Changing an antibody against a piece of Cas9

The target is a segment of Cas9, the RNA-guided DNA-cutting enzyme, from Mycoplasmatota. Its sequence is: MEISKEFAIRFWEAIYGREELVFDCFGTQIYKEDYGNTTLKRQTAKGESSYYGWTIDHILPISKGGDNSLNNLKVMHWLNNKEKSDKTSFIIDDVEYEVYKCKMGIDGYRGYGIQEKNTKKRVDWKARLKKHF

The starting antibody's heavy and light variable domains are: VH: EVQLQESGPSLVKPSQTLSLTCSVTGDSITSDAWSWIRKFPGNKLEYMGYISSSGSTYYHPSLKSRISITRDTSKNQYYLQLNSVTTEDTATYYCARDFFDYWGQGTSVTVSS VL: DIVLTQSPATLSVTPGDSVSLSCRASQSVFFMLHWYQQKSHESPRLLIKYIKYRESGIPSRFSGSGSGTDFTLSINSVETEDFGMYFCQQRFDKPDTFGGGTKLEIK

The two are predicted to dock like this:
Amino acid sequence: MEISKEFAIRFWEAIYGREELVFDCFGTQIYKEDYGNTTLKRQTAKGESSYYGWTIDHILPISKGGDNSLNNLKVMHWLNNKEKSDKTSFIIDDVEYEVYKCKMGIDGYRGYGIQEKNTKKRVDWKARLKKHF
Amino acid sequence: EVQLQESGPSLVKPSQTLSLTCSVTGDSITSDAWSWIRKFPGNKLEYMGYISSSGSTYYHPSLKSRISITRDTSKNQYYLQLNSVTTEDTATYYCARDFFDYWGQGTSVTVSS
Amino acid sequence: DIVLTQSPATLSVTPGDSVSLSCRASQSVFFMLHWYQQKSHESPRLLIKYIKYRESGIPSRFSGSGSGTDFTLSINSVETEDFGMYFCQQRFDKPDTFGGGTKLEIK
Repeated sequence: MEISKEFAIRFWEAIYGREELVFDCFGTQIYKEDYGNTTLKRQTAKGESSYYGWTIDHILPISKGGDNSLNNLKVMHWLNNKEKSDKTSFIIDDVEYEVYKCKMGIDGYRGYGIQEKNTKKRVDWKARLKKHF
Repeated sequence: EVQLQESGPSLVKPSQTLSLTCSVTGDSITSDAWSWIRKFPGNKLEYMGYISSSGSTYYHPSLKSRISITRDTSKNQYYLQLNSVTTEDTATYYCARDFFDYWGQGTSVTVSS
Repeated sequence: DIVLTQSPATLSVTPGDSVSLSCRASQSVFFMLHWYQQKSHESPRLLIKYIKYRESGIPSRFSGSGSGTDFTLSINSVETEDFGMYFCQQRFDKPDTFGGGTKLEIK
């Protein structure tokens, strides 16, 4: 099952609520309207130009047995998602990350997460946002 | 732990303005969106609107001509104003954080002559 | 506005019974359907979000299911503390709307 734009926008709202400009799980800024857009640049707060496009990432890739359960999805800047691709180990900004199996805080429902490979520090840019999933 | 508490009058006369305050502790009101919800006699819940982390607002279309939601970030409070009230505005009013994981205790407001 | 119709309006049960509460939407709400409990003189309490995901601290006897327009809250073996009102809510389209509620009461 492919993820539609409508689904992706509703998933953004599930993670970020009413917010339109946020950080993805790696600390990269994303803008809600820019879903799937890899070409539009916008000015940052400091006046520099940047891309704010994002996509839905399967934490455990479909090719590796993942599915479209909400527990297996993350909102991710398109460049970070490109680096992760269909891998369970990948590098972003010179840090190595890996997919791990975890117990999500929702009703004991099992899921997957991303952590730094060496330190096992979990990828959680804003701790308060993770309580929504 | 996040806590919300509503305050304001319990009795308002028809045609007047209802003004309520939500005081928030344990979180900054600029870190999230904040909502007003009311429950009518008979247990009907109505979502009234929100103020976002940036200060942008959304109002229920049926209320938009007479509702205002504002905030004072230095006091960590946000406010409801409902103009030109009628007896149909009699309800328990709740403030809540976005995602509705934290609610205030509610404040009962009666609109009566 | 999306209308949520809850049925039945009242359920009278004995502790230990298992029950199901229905919520039907006037149009598809995708996964944006939530359940709340409200006991007398208390604020609403989030039970289940996004159809089936229990909020932290909610007992496992509560479960949610459904899709699209038809949703169910199930309580397996009702406890005495479960009596009160139950509301569904959609956040798919603005304005957010709530169902009319189901009152769960002791028989």

The site combines a helical surface, including target E6, F7, R10, F11 and A14, with loops carrying R18, E19 and L70. Numbering runs sequentially along each chain. Antibody residues are marked heavy or light, and all others belong to the target.

Every structure and outcome here comes from computer modelling, with nothing measured in a laboratory. Each trial is compared with the parent sequence, the best design up to that point.

What does heavy D98L do in CDR-H3, where the aspartate forms a salt bridge with R18 and hydrogen-bonds to its backbone?

Prediction: Binding is much weaker, and no reliable pose emerges. Leucine's side chain offers neither charge nor hydrogen bonds, so R18 probably loses an important partner.

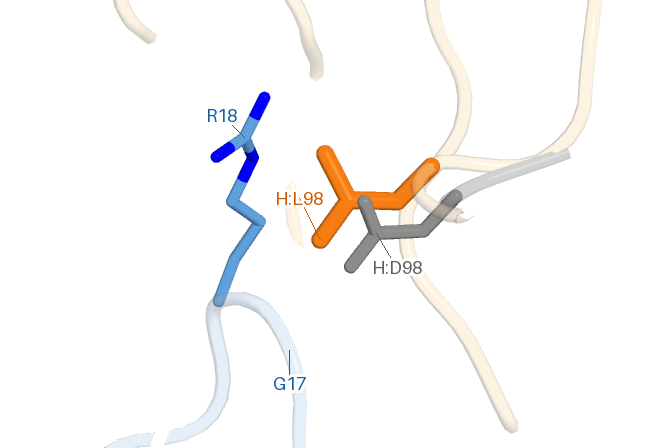
Heavy D98L is overlaid on the parent's pose near G17 and R18, with the old side chain gray, the new one orange and target residues blue. Only one of the repeated predictions is pictured each time, with dashes for its possible hydrogen bonds; the text follows the consensus of the predictions, so the two can differ.

What follows from heavy D32N with light Y50G? The CDR-H1 aspartate grazes E19, while the CDR-L2 tyrosine lies against A14 and L70 and hydrogen-bonds to the A14 backbone.

Prediction: The pair weakens binding and leaves the pose uncertain. Losing the tyrosine's ring and hydroxyl is a plausible cause, though the changes are not tested separately.

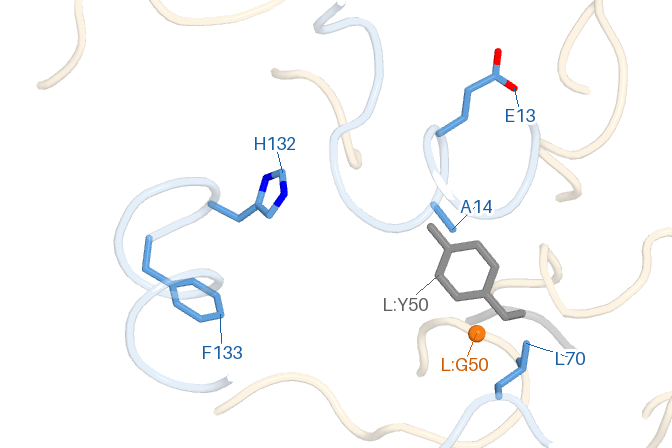
Light Y50G is shown with target E13, A14, L70, H132 and F133.

How does light F92W fare in CDR-L3, where phenylalanine rests against E6 and R10 and its backbone hydrogen-bonds to R10?

Prediction: Binding is about the same, so the parent stays. Tryptophan keeps those contacts and adds F7, but others disappear, including heavy Y47's hydrogen bond to R18. Gains and losses may cancel.

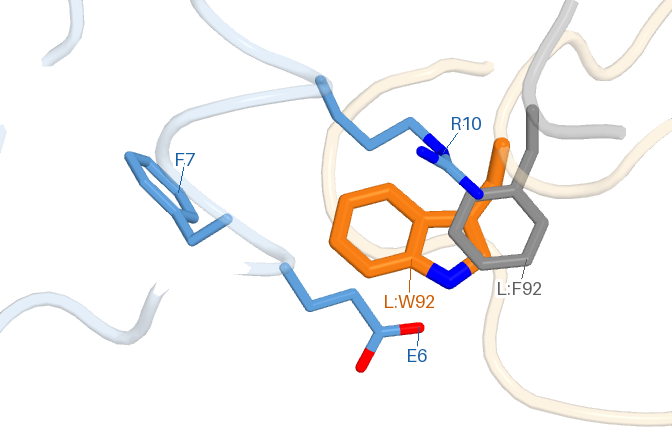
Light F92W appears beside target E6, F7 and R10.

What about light F92L, at the same position against E6 and R10?

Prediction: Binding weakens, with no dependable pose. Leucine is hydrophobic too, but a broad, flat ring may cover these long side chains better.

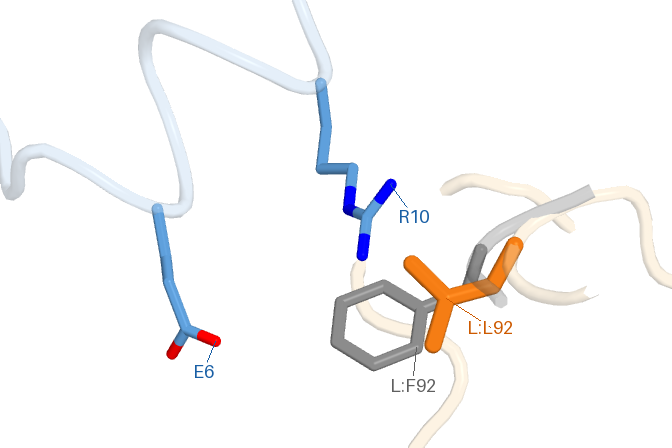
Light F92L is drawn with target E6 and R10.

What happens with heavy S56R and light M32F together? The CDR-H2 serine has no lasting target contact, and the CDR-L1 methionine touches R10.

Prediction: Binding is much stronger, and this becomes the parent sequence. Heavy R56 forms a salt bridge with E20, and light F32 nestles against F7, R10 and F11. The pose shifts: light F31 reaches L73, light Y53 hydrogen-bonds to N71 and the light R91 backbone bonds to R10, while heavy Y47 loses its bond to R18. Charge pairing and aromatic packing may both help, but their shares are unknown.

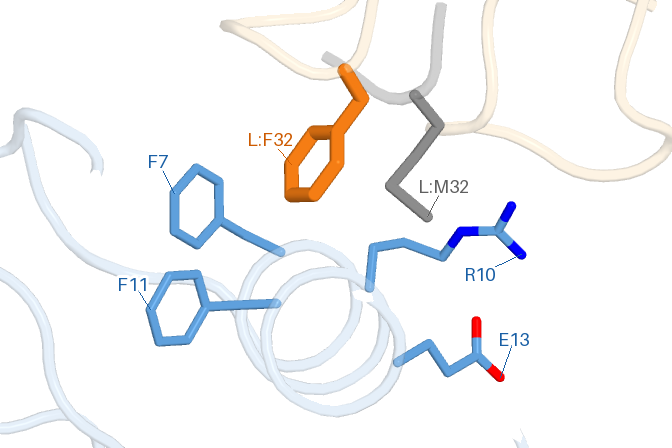
Light M32F is shown among target F7, R10, F11 and E13.

What comes of heavy Y50M with light F92Y? The CDR-H2 tyrosine lies against R18, and light F92 now touches E6 and F7, still bonding to R10 through its backbone.

Prediction: Much weaker binding results, and the pose is unresolved. Methionine may be a poor replacement for a ring beside arginine, although the added hydroxyl at light 92 could also matter.

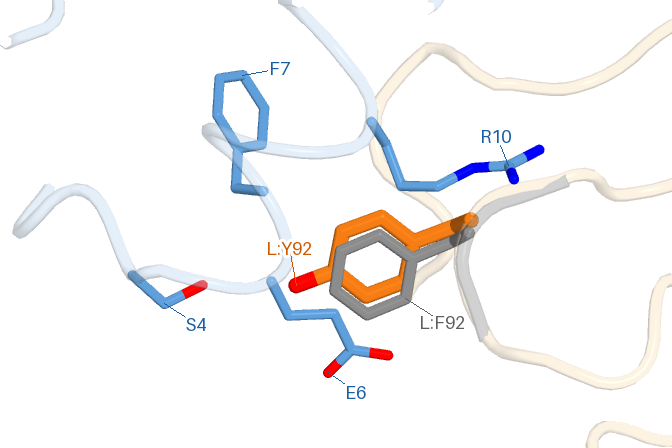
Light F92Y appears with target S4, E6, F7 and R10.

And if light F92Y, beside E6, F7 and R10, comes with light Y53N? That CDR-L2 tyrosine contacts L70 and F133 and hydrogen-bonds to N71.

Prediction: This combination binds more weakly. Light Y92 keeps the phenylalanine's contacts, whereas light N53 only brushes L70, D107 and G108 and makes no bond to N71. That points toward light 53 without proving it responsible.

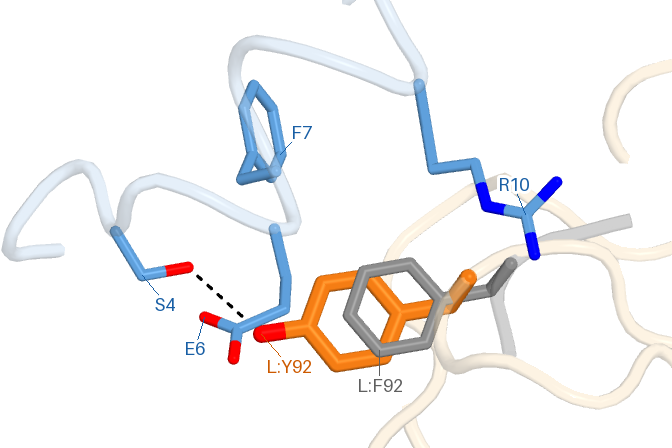
Target S4, E6, F7 and R10 are drawn around light F92Y.

How do light F32R and light K52R fare together? The phenylalanine sits against F7, R10 and F11, and the CDR-L2 lysine skims Y109.

Prediction: Binding is far weaker. In a shifted pose, light R32 trades those contacts for packing and a hydrogen bond at A14, and lies near the positive R18. Light R52 only grazes the stretch from M104 to G108. Lost aromatic packing and charge repulsion are likely contributors, though neither change is isolated.

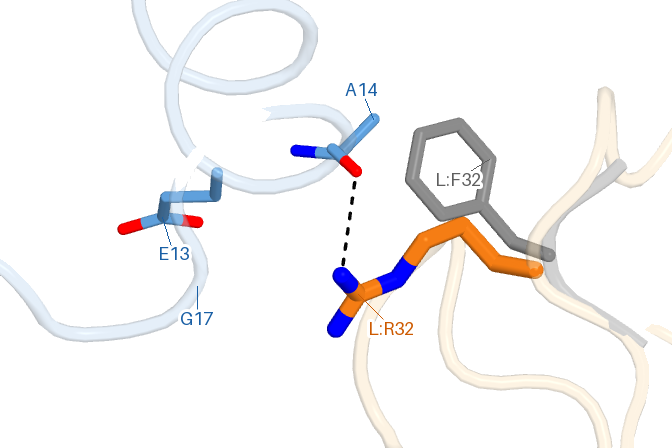
Light F32R is shown near target E13, A14 and G17, with the old binder laid onto the new pose.

What is the effect of light K52N with light D96Q? The lysine hardly meets Y109, while the CDR-L3 aspartate forms salt bridges with R10 and R18.

Prediction: Binding weakens greatly, and no trustworthy pose is found. Neutral glutamine cannot balance the arginines, which seems the likelier cause, but the lysine change may contribute.

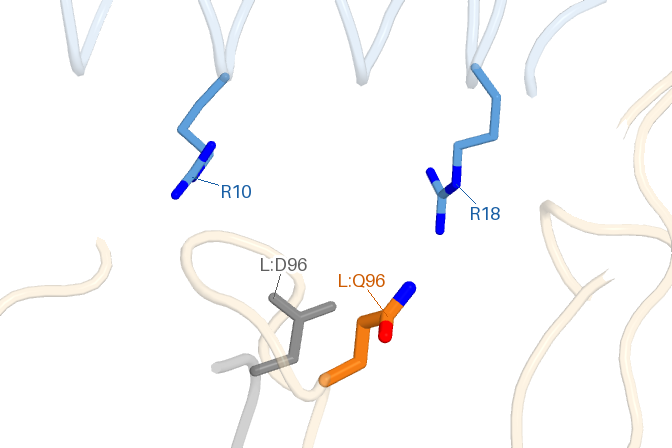
Light D96Q is drawn with target R10 and R18.

What does heavy Y50S do alone, replacing the tyrosine against R18 with a small polar residue?

Prediction: The variant binds much more weakly and has no settled pose. Both this and the earlier methionine variant lack the ring, suggesting that R18 favors an aromatic face to lie on.

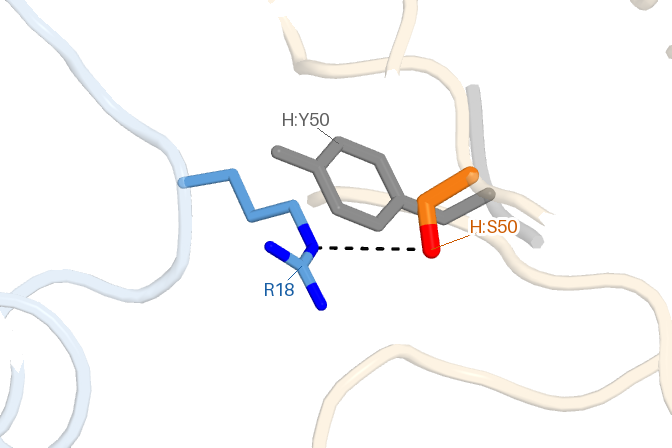
Heavy Y50S appears beside target R18.

How does light F92N fare, in place of the ring that touches E6 and F7 and bonds through its backbone to R10?

Prediction: Binding is much weaker, with the pose in doubt. Asparagine could still offer the backbone bond, so the loss probably lies in its small, polar side chain.

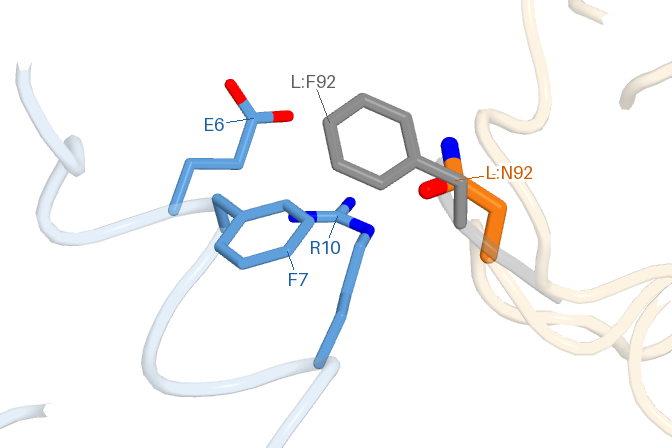
Light F92N is shown with target E6, F7 and R10.

What about light F30M in CDR-L1, where phenylalanine leans on M1 and F7?

Prediction: Binding becomes far weaker, and the model cannot place the antibody reliably. Flexible methionine may not reproduce the fit of a rigid ring against F7.

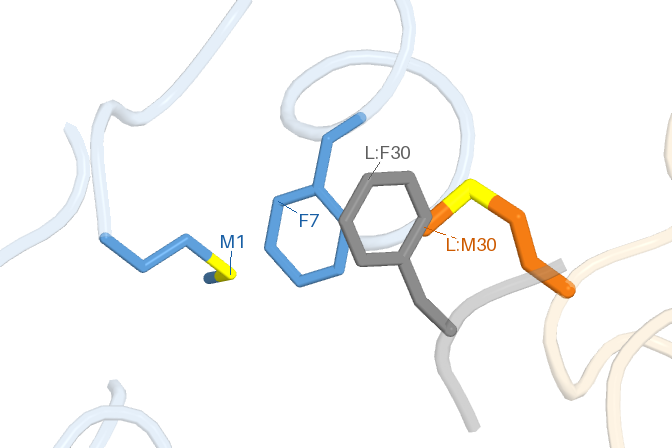
Light F30M is drawn beside target M1 and F7.

What follows from heavy F99P in CDR-H3, where the ring contacts G17 and H132?

Prediction: Much weaker binding follows. Proline keeps H132 but loses G17. It offers less surface and restricts the backbone, which might disturb the loop carrying heavy D98, although that aspartate gains packing against R18.

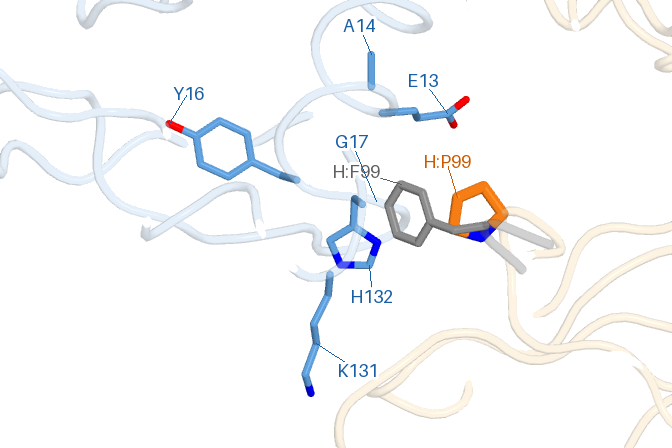
Heavy F99P appears with target E13, A14, Y16, G17, K131 and H132.

How does light R91Y fare in CDR-L3? The arginine's backbone hydrogen-bonds to R10, and its positive charge lies near both R10 and R18.

Prediction: Binding is much weaker. Yet tyrosine removes the like charge, touches R10, E13 and R18, and hydrogen-bonds to the latter two. The backbone bond to R10 goes, but the contacts do not explain so large a loss.

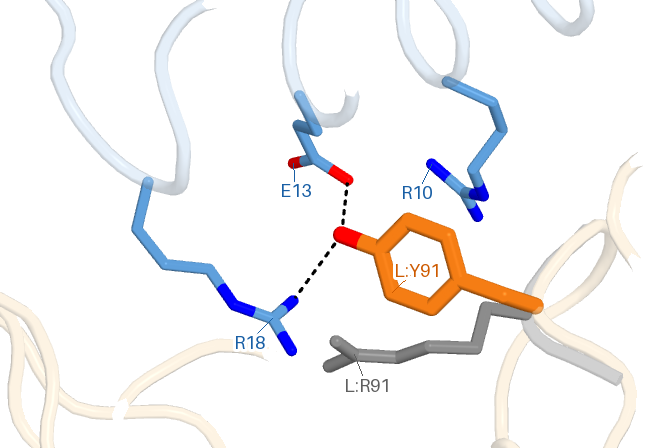
Light R91Y is shown among target R10, E13 and R18.

What does light D93S do in CDR-L3, where the aspartate sits near the similarly negative E6?

Prediction: Binding is stronger, and the change joins the parent sequence. Serine only brushes E6, and heavy Y47 regains its hydrogen bond to R18. Relief of charge repulsion is the likely reason.

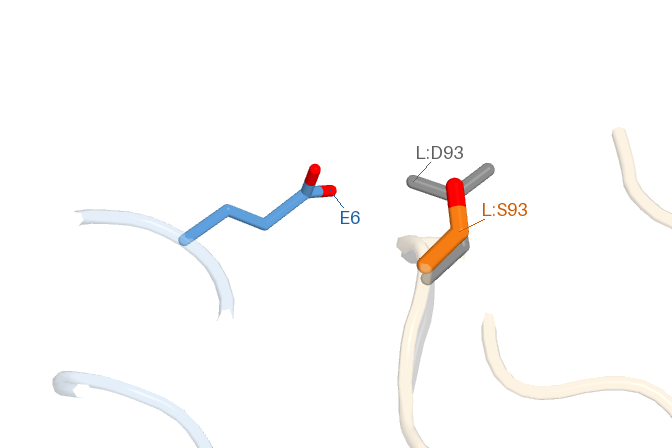
Light D93S is drawn next to target E6.

What happens with heavy D98Q, which puts a neutral amide in place of the aspartate salt-bridged to R18?

Prediction: The change makes binding far weaker. Glutamine scarcely reaches G17 and R18, and the hydrogen bonds from heavy Y47 to R18 and heavy S53 to E19 vanish. Taken with the leucine result, this suggests that the position needs negative charge, and that polarity alone is insufficient.

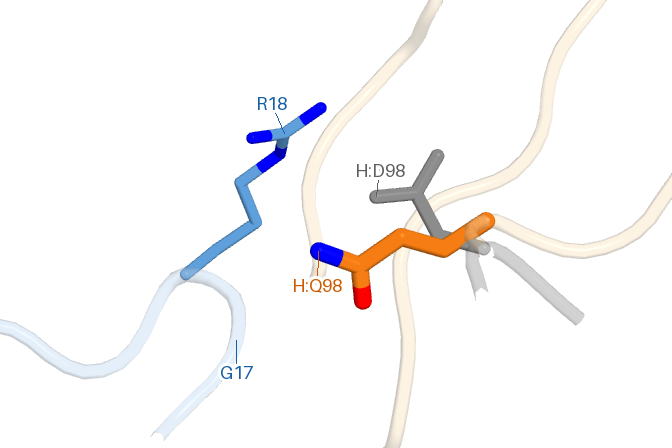
Heavy D98Q appears with target G17 and R18.

What about light F32L, replacing the ring set against F7, R10 and F11?

Prediction: Binding is much weaker, without a reliable pose. Of the variants with methionine, arginine, leucine or phenylalanine here, those with the ring fare best, suggesting that aromatic shape matters beyond hydrophobicity.

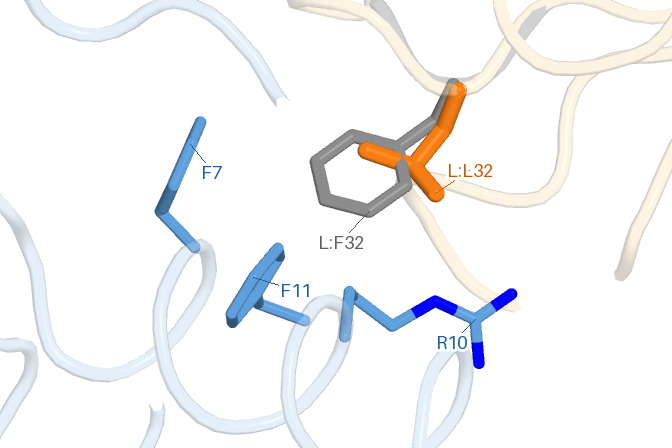
Light F32L is overlaid on the parent's pose beside target F7, R10 and F11.

The best design overall carries heavy S56R, light M32F and light D93S. Its modelled interface is confident, and its predicted binding is much stronger than at the start. Its sequences are: VH: EVQLQESGPSLVKPSQTLSLTCSVTGDSITSDAWSWIRKFPGNKLEYMGYISSSGRTYYHPSLKSRISITRDTSKNQYYLQLNSVTTEDTATYYCARDFFDYWGQGTSVTVSS VL: DIVLTQSPATLSVTPGDSVSLSCRASQSVFFFLHWYQQKSHESPRLLIKYIKYRESGIPSRFSGSGSGTDFTLSINSVETEDFGMYFCQQRFSKPDTFGGGTKLEIK

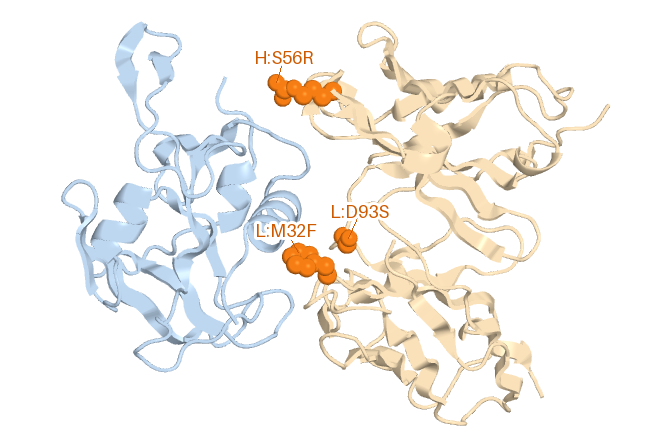
The final complex shows the target in pale blue, the binder in pale orange and the side chains that differ from the start as orange spheres.

What does this target want from a binder? Around F7, R10 and F11, the predictions favor aromatic rings at light 30, 32 and 92, with phenylalanine at each and tryptophan tolerated at light 92. At R18 they favor a negative heavy D98 and an aromatic heavy Y50, while near E6 they prefer neutral serine to aspartate at light 93. Paired changes give less certain support for heavy R56 opposite E20, light D96 opposite R10, and tyrosines at light 50 and 53 against L70.

The predictions argue against swapping these rings for aliphatic or small polar side chains, neutralizing heavy D98, or putting proline in place of heavy F99. They also favor keeping light R91 over tyrosine despite its positive neighbors, so an apparent charge clash is not always worth removing.